# Mutating an antibody against NifW, candidate by candidate

The target is nitrogen fixation protein NifW from Alteromonadales: MSGLTIEQQLAEMKSVEELMLFFDISCESDFIKQHGSALIKRFSGNILIKKPIDWFDYRRCLKNAYCRIQRSLLPAGQRSACRGCTSCERR

The starting antibody Fv, numbered sequentially along each chain, is: VH: EVKLVESGGGLVQPGGSLRLSCATSGFTFSDYSMAWVRQPPGKALEWLAFILSKEFGYTTDYSASVKGRFTISRDNSQSILYLQMNTLRAEDSATYYCARLADDDNYLAYWGQGTLVTVSA VL: QVLMTQTPLSLPVSLGDQASISCRSSQSEKKRSIFKGIEWYLQKPGQSPKLLIYKFSNRASGVPDRFSGSGSGTDFTLKISRVEAEDLGVYYCFQTILNKFTFGGGTKLEIK

Every structure and binding outcome here comes from computational prediction, not measurement.

## Candidate 1

We look first at heavy phenylalanine 56 to tyrosine with heavy aspartate 105 to tyrosine, and the prediction is about the same binding. In CDR-H2, Tyr56 rests against target Arg42, Gly45 and Ile49 just as phenylalanine does, so its hydroxyl seems to add little. In CDR-H3, Asp105 only grazes target Lys41, and Tyr105 finds no lasting partner. The starting design remains the parent sequence.

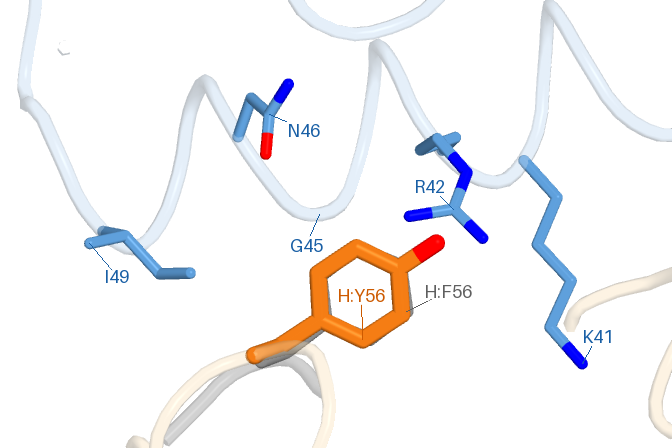
Heavy phenylalanine 56 (gray) to tyrosine (orange), with target residues including Arg42, Gly45 and Ile49 in blue. Here and below, any dashes link polar atoms that lie close in one sampled model; only those that persist from model to model count as bonds in the text.

## Candidate 2

With heavy aspartate 105 to tyrosine and light isoleucine 34 to arginine, the antibody's predicted hold loosens. Ile34, in CDR-L1, forms a backbone hydrogen bond with target Met13 and nestles among Met13, Lys14, Ser15, Val16, Leu19 and Ile40. The variant cannot be placed reliably. Since Tyr105 was tolerated in candidate 1, the likelier cause is a charge entering this largely hydrophobic site. Neither mutation is kept.

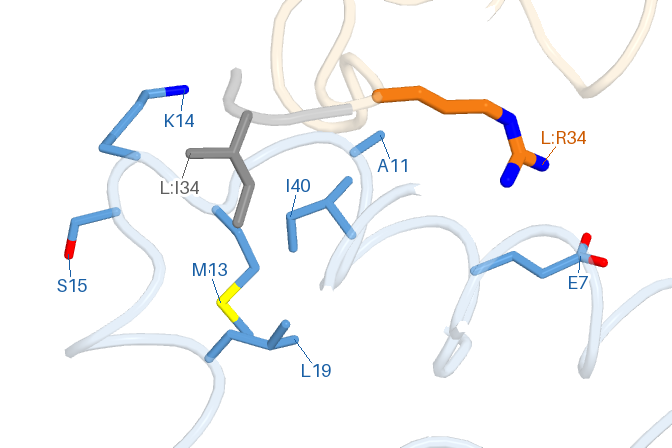
Light isoleucine 34 to arginine, laid onto the parent's pose near target Met13, Leu19 and Ile40.

## Candidate 3

Versus the parent sequence, the variant with heavy leucine 52 to tyrosine and light phenylalanine 35 to tyrosine is predicted to bind far more weakly. Leu52 leans on target Leu48, while Phe35 sits among target Leu10, Met13, Leu19, Ile40 and Phe43. No dependable complex emerges. Both mutations bring a hydroxyl to a greasy surface, and either could be responsible, so the parent stands.

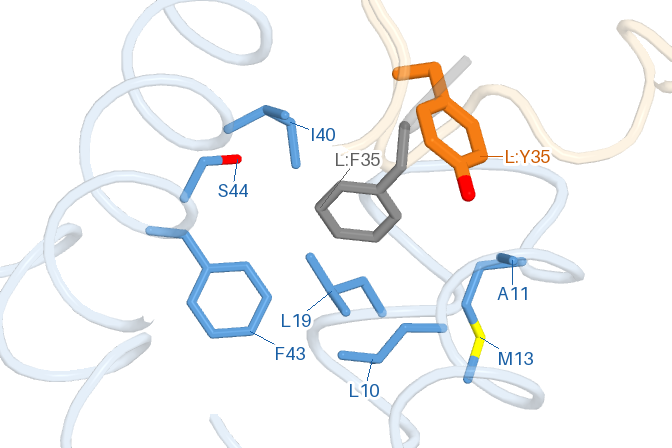
Light phenylalanine 35 to tyrosine among target Leu10, Met13, Leu19, Ile40 and Phe43.

## Candidate 4

Introduced together, heavy glutamate 55 to aspartate and heavy tyrosine 58 to aspartate produce a predicted gain in binding. Glu55 lies against target Arg42 and forms a salt bridge with it. The shorter Asp55 gives up the packing but pairs with both Arg42 and Arg68. Position 58 has no stable contact before or after. The added salt bridge is a plausible explanation, though neither mutation is tested alone. Both enter the parent sequence.

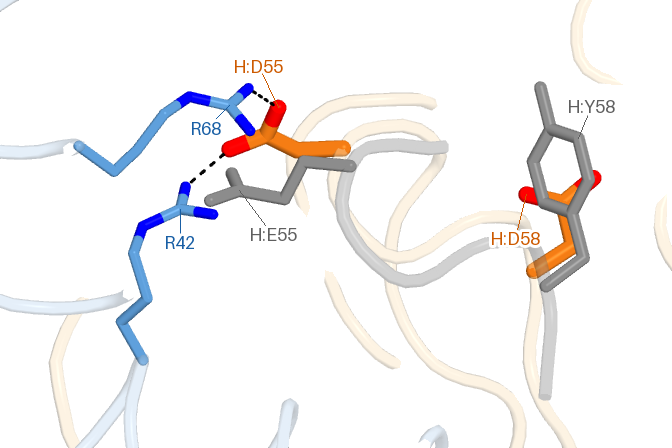
Heavy glutamate 55 and tyrosine 58, each to aspartate, with target Arg42 and Arg68.

## Candidate 5

The predicted change in binding for light leucine 98 to serine is a large decrease. This CDR-L3 leucine only brushes target Leu10, Ser44 and Ile47, yet the serine variant has no reliable binding mode. Such faint contacts hardly explain the loss. Leucine may support the loop or shield nearby hydrophobic surface, and it stays.

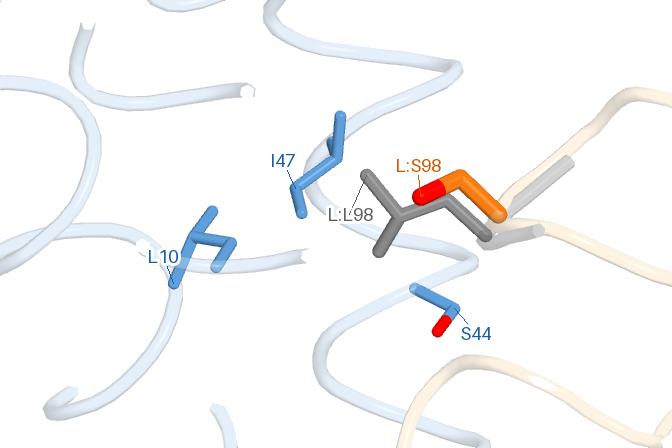
Light leucine 98 to serine beside target Leu10, Ser44 and Ile47.

## Candidate 6

Should heavy leucine 108 to phenylalanine and light isoleucine 97 to tyrosine be adopted, the target is expected to be held about equally tightly. Neither side chain at heavy 108 engages the target. Ile97 scarcely reaches target Ala11, whereas Tyr97 lies against it and hydrogen bonds to its backbone. Light Leu98 also settles onto target Ser44, but light Ser33 loses its hydrogen bonds to the backbone of target Ala11 and Met13. Gains and losses may cancel, and the parent is unchanged.

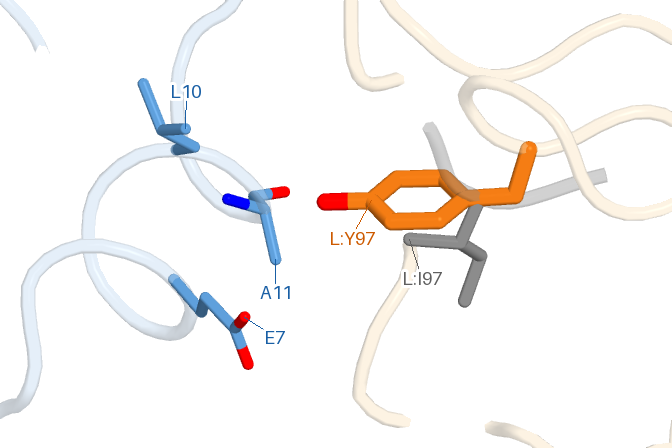
Light isoleucine 97 to tyrosine near target Glu7, Leu10 and Ala11.

## Candidate 7

Next come heavy threonine 59 to aspartate and light isoleucine 34 to methionine, and the prediction is much reduced binding. Thr59 normally rests on target Leu48 and Ile49, an unwelcoming surface for a carboxylate. Methionine keeps position 34 hydrophobic but lacks isoleucine's compact, branched shape. With no trustworthy structure for the variant, the blame cannot be divided. Both are dropped.

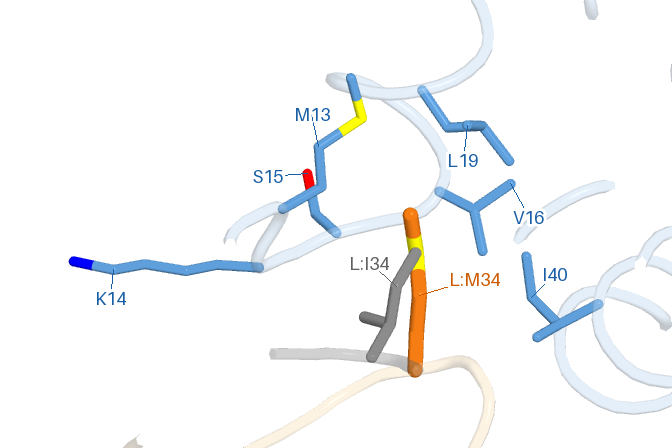
Light isoleucine 34 to methionine near target Met13, Val16, Leu19 and Ile40.

## Candidate 8

With light isoleucine 97 to tyrosine and light asparagine 99 to phenylalanine, the modelled hold tightens. Tyr97 again touches target Ala11 and bonds to its backbone, and light Leu98 again meets target Ser44. Asn99 had contacted target Ser44 and Leu48, with a hydrogen bond to the Ser44 backbone. Phe99 instead covers Ser44 and Gly45, where glycine's missing side chain probably leaves room for a ring.

Heavy Thr59 loses target Leu48, and light Ser33 loses its bond to target Ala11. The contrast with candidate 6 suggests that Phe99 contributes, perhaps jointly with Tyr97. Both are carried forward.

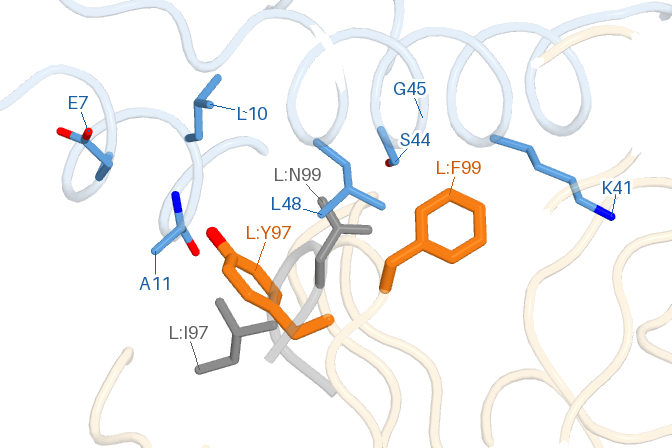
Light asparagine 99 to phenylalanine and isoleucine 97 to tyrosine, with target Ala11, Ser44, Gly45 and Leu48.

## Candidate 9

Compared with the parent sequence, the variant with light serine 33 to aspartate and light phenylalanine 99 to leucine is probably the weaker binder. Ser33 now hydrogen bonds to the backbone of target Leu10. Aspartate has no hydroxyl to donate such a bond and falls out of contact, while neighboring Ile34 loses its backbone bond to target Met13. Leu99 keeps target Ser44 but trades Gly45 for Leu48, which heavy Thr59 also regains. Either mutation could account for the decline, and neither is kept.

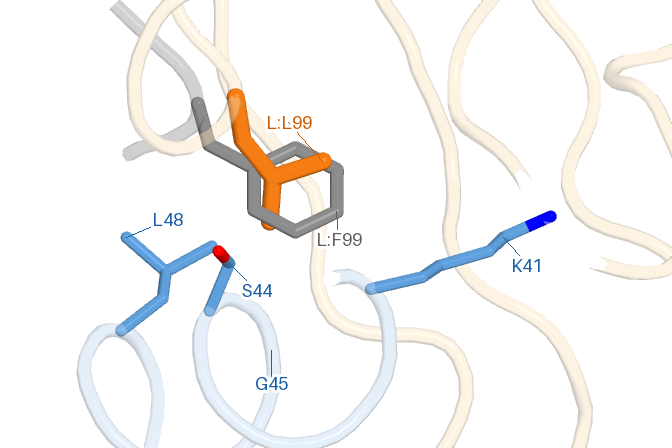
Light phenylalanine 99 to leucine near target Ser44, Gly45 and Leu48.

## Candidate 10

Introduced into the parent sequence, heavy phenylalanine 56 to glutamine produces a gain in computed binding. The ring had offered only packing, against target Arg42, Gly45 and Ile49. Glutamine still lies along Arg42 and Ile49, and it adds hydrogen bonds to Asn46 and the Arg42 backbone. Heavy Leu52 also gains contact with target Gly45, and heavy Asp61 with target Leu48. A flexible amide apparently satisfies polar groups that neither phenylalanine nor tyrosine engages. Gln56 joins the parent.

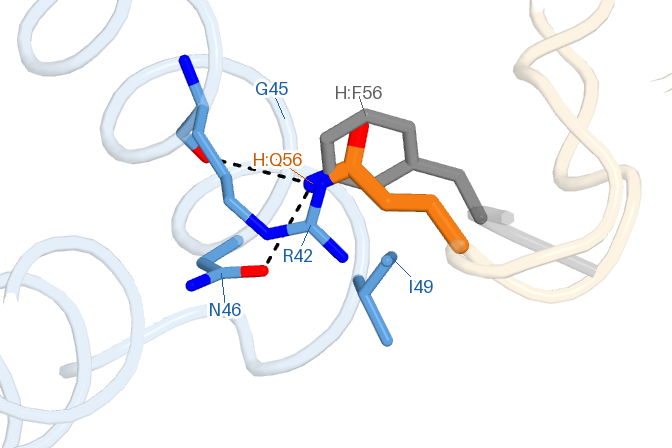
Heavy phenylalanine 56 to glutamine with target Arg42, Gly45, Asn46 and Ile49.

## Candidate 11

For light phenylalanine 35 to tyrosine, this time alone, the predicted change in binding is a decrease. Tyr35 touches target Leu10 and hydrogen bonds to its backbone, but gives up Met13, Leu19, Ile40 and Phe43. Its neighbors suffer too: light Ser33 lets go of target Leu10 and Ala11, and light Ile34 loses its backbone bond to target Met13. The hydroxyl seems to keep the ring from seating in its hydrophobic pocket, so Phe35 stays.

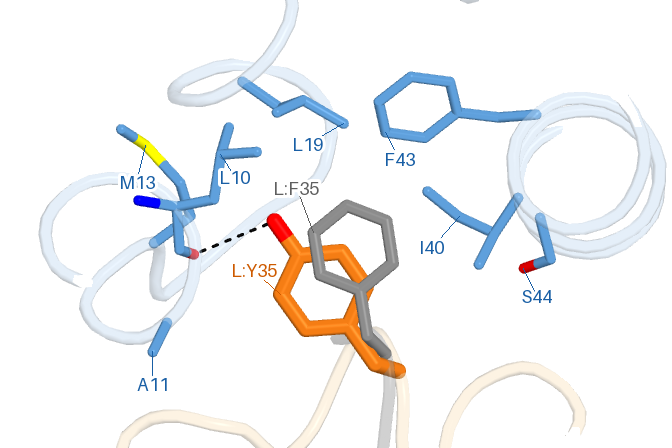
Light phenylalanine 35 to tyrosine beside target Leu10, Met13, Leu19, Ile40 and Phe43.

## Candidate 12

Should light tyrosine 97 to alanine be adopted, the target is expected to be held more weakly. A methyl group cannot replace tyrosine's packing and hydrogen bond at target Ala11. Light Lys31 also loses target Lys14, and light Leu98 loses target Ser44. This single mutation shows that Tyr97 contributes in the current parent, perhaps partly by steadying nearby residues, and it is retained.

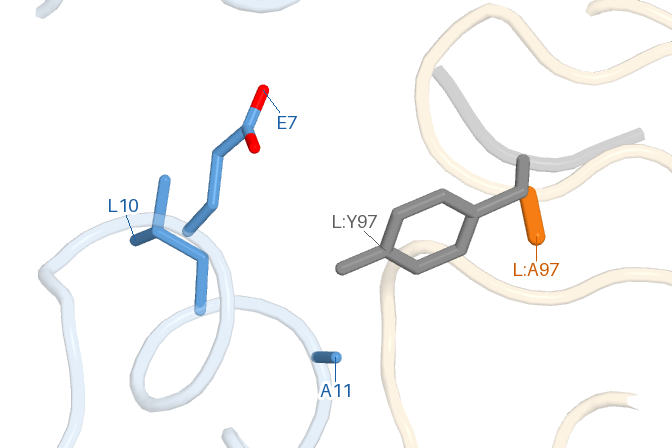
Light tyrosine 97 to alanine near target Glu7, Leu10 and Ala11.

## Candidate 13

Now we pair light isoleucine 34 to tyrosine with light tyrosine 97 to isoleucine, and the prediction is sharply reduced binding. The variant's position on the target is uncertain. A bulky ring may not fit where Ile34 meets target Val16, Leu19 and Ile40, and Ile97 cannot supply tyrosine's hydrogen bond to target Ala11. Both could contribute, and the parent stands.

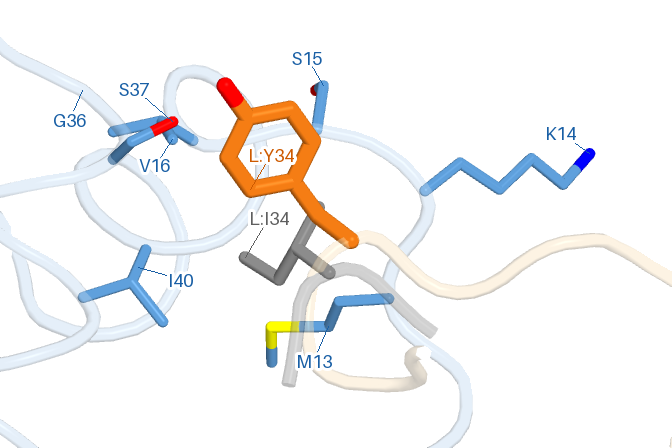
Light isoleucine 34 to tyrosine near target Met13, Val16 and Ile40.

## Candidate 14

With heavy leucine 52 to arginine and heavy aspartate 103 to threonine, the predicted hold loosens greatly, and no convincing complex forms. In the parent, Leu52 sits against target Gly45 and Ile49, while Asp103 just skims target Lys41. Arginine brings a charge to a nonpolar patch, and threonine removes an acid near a lysine. Their effects cannot be separated, and both are discarded.

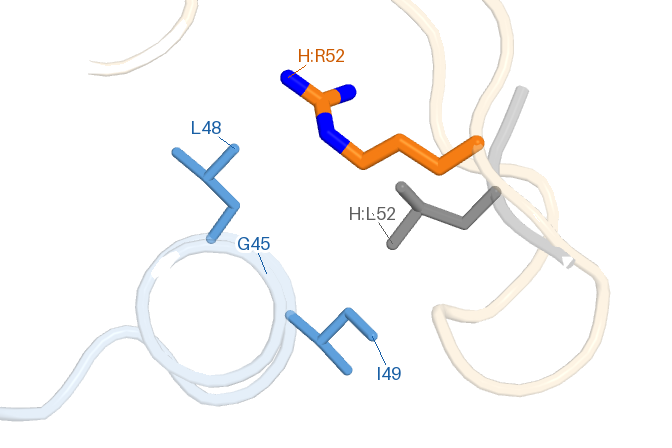
Heavy leucine 52 to arginine near target Gly45, Leu48 and Ile49.

## Candidate 15

Against the parent sequence, the light tyrosine 97 to arginine variant is probably the weaker binder. Arginine is long and can donate hydrogen bonds, yet it makes only glancing contact with target Ala11. Light Ser33 shifts its hydrogen bond from the backbone of target Leu10 to that of Ala11, and stops packing against Ala11. Tyrosine's rigid ring likely places a donor where a flexible chain does not. Tyr97 stays.

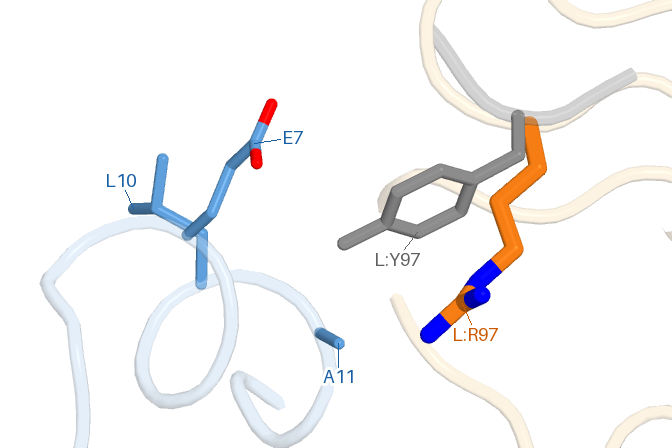
Light tyrosine 97 to arginine near target Glu7, Leu10 and Ala11.

## Candidate 16

Added to the parent sequence, heavy leucine 101 to asparagine and light lysine 30 to aspartate produce a predicted gain in binding. Heavy 101 only grazes target Lys41 with either side chain. Light Lys30 has a faint contact with target Glu12, and Asp30 has no persistent one. These contacts do not explain the gain or say which mutation provides it. Both are carried forward.

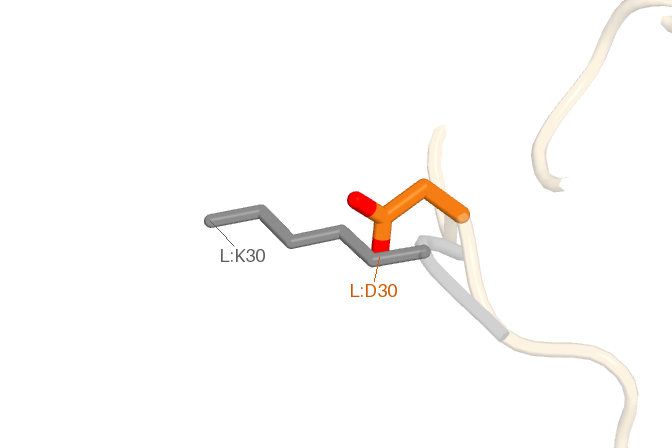
Light lysine 30 to aspartate, with no target residue close enough to draw.

## Candidate 17

The computed change in binding for heavy alanine 109 to aspartate is a decrease. Neither side chain makes steady contact with the target, and heavy Asn101 even gains a hydrogen bond to target Lys41. The contacts leave the loss unexplained, though the charge may disturb the base of CDR-H3. Ala109 stays.

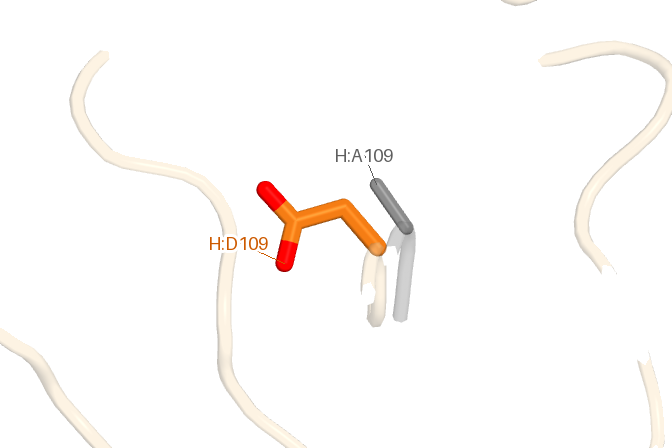
Heavy alanine 109 to aspartate, with no target residue near enough to show.

## What NifW wants from a binder

Candidate 16 is the best overall, with a confidently modelled interface and far better predicted binding than the start. It carries heavy Asp55, Gln56, Asp58 and Asn101, and light Asp30, Tyr97 and Phe99.

Its sequence is: VH: EVKLVESGGGLVQPGGSLRLSCATSGFTFSDYSMAWVRQPPGKALEWLAFILSKDQGDTTDYSASVKGRFTISRDNSQSILYLQMNTLRAEDSATYYCARNADDDNYLAYWGQGTLVTVSA VL: QVLMTQTPLSLPVSLGDQASISCRSSQSEDKRSIFKGIEWYLQKPGQSPKLLIYKFSNRASGVPDRFSGSGSGTDFTLKISRVEAEDLGVYYCFQTYLFKFTFGGGTKLEIK

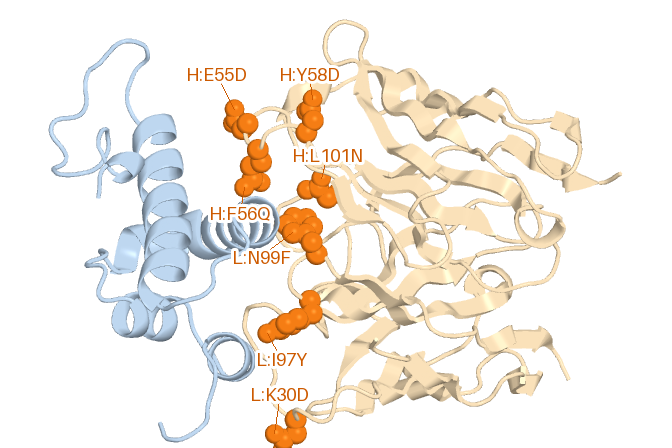
The final complex, with the target pale blue, the antibody pale orange and side chains that differ from the start as orange spheres.

On the light chain, the predictions favor Ile34 and Phe35 in the hydrophobic site around target Met13, Leu19 and Ile40, with Ser33 bonding to the target backbone alongside. They favor tyrosine at 97 to reach target Ala11, leucine at 98 and, less certainly, phenylalanine at 99 over target Ser44 and Gly45.

On the heavy chain, they favor glutamine at 56 for its hydrogen bonds and an acid at 55 facing target Arg42 and Arg68. Uncharged Phe50, Leu52 and Thr59 cover the patch around target Leu48 and Ile49. In the final model, CDR-H3 adds Asp104 against target Ser37, Ala38 and Lys41, and a hydrogen bond from Asp105 to Ser37.

The predictions argue against a hydroxyl on light Phe35, serine at light 98, alanine or arginine at light 97, and aspartate at heavy 109. Every candidate that replaces light Ile34 or heavy Leu52 or Thr59 also fares worse, though always with a second mutation present. Above all, they disfavor trading well-seated hydrophobic packing for a lone hydrogen bond.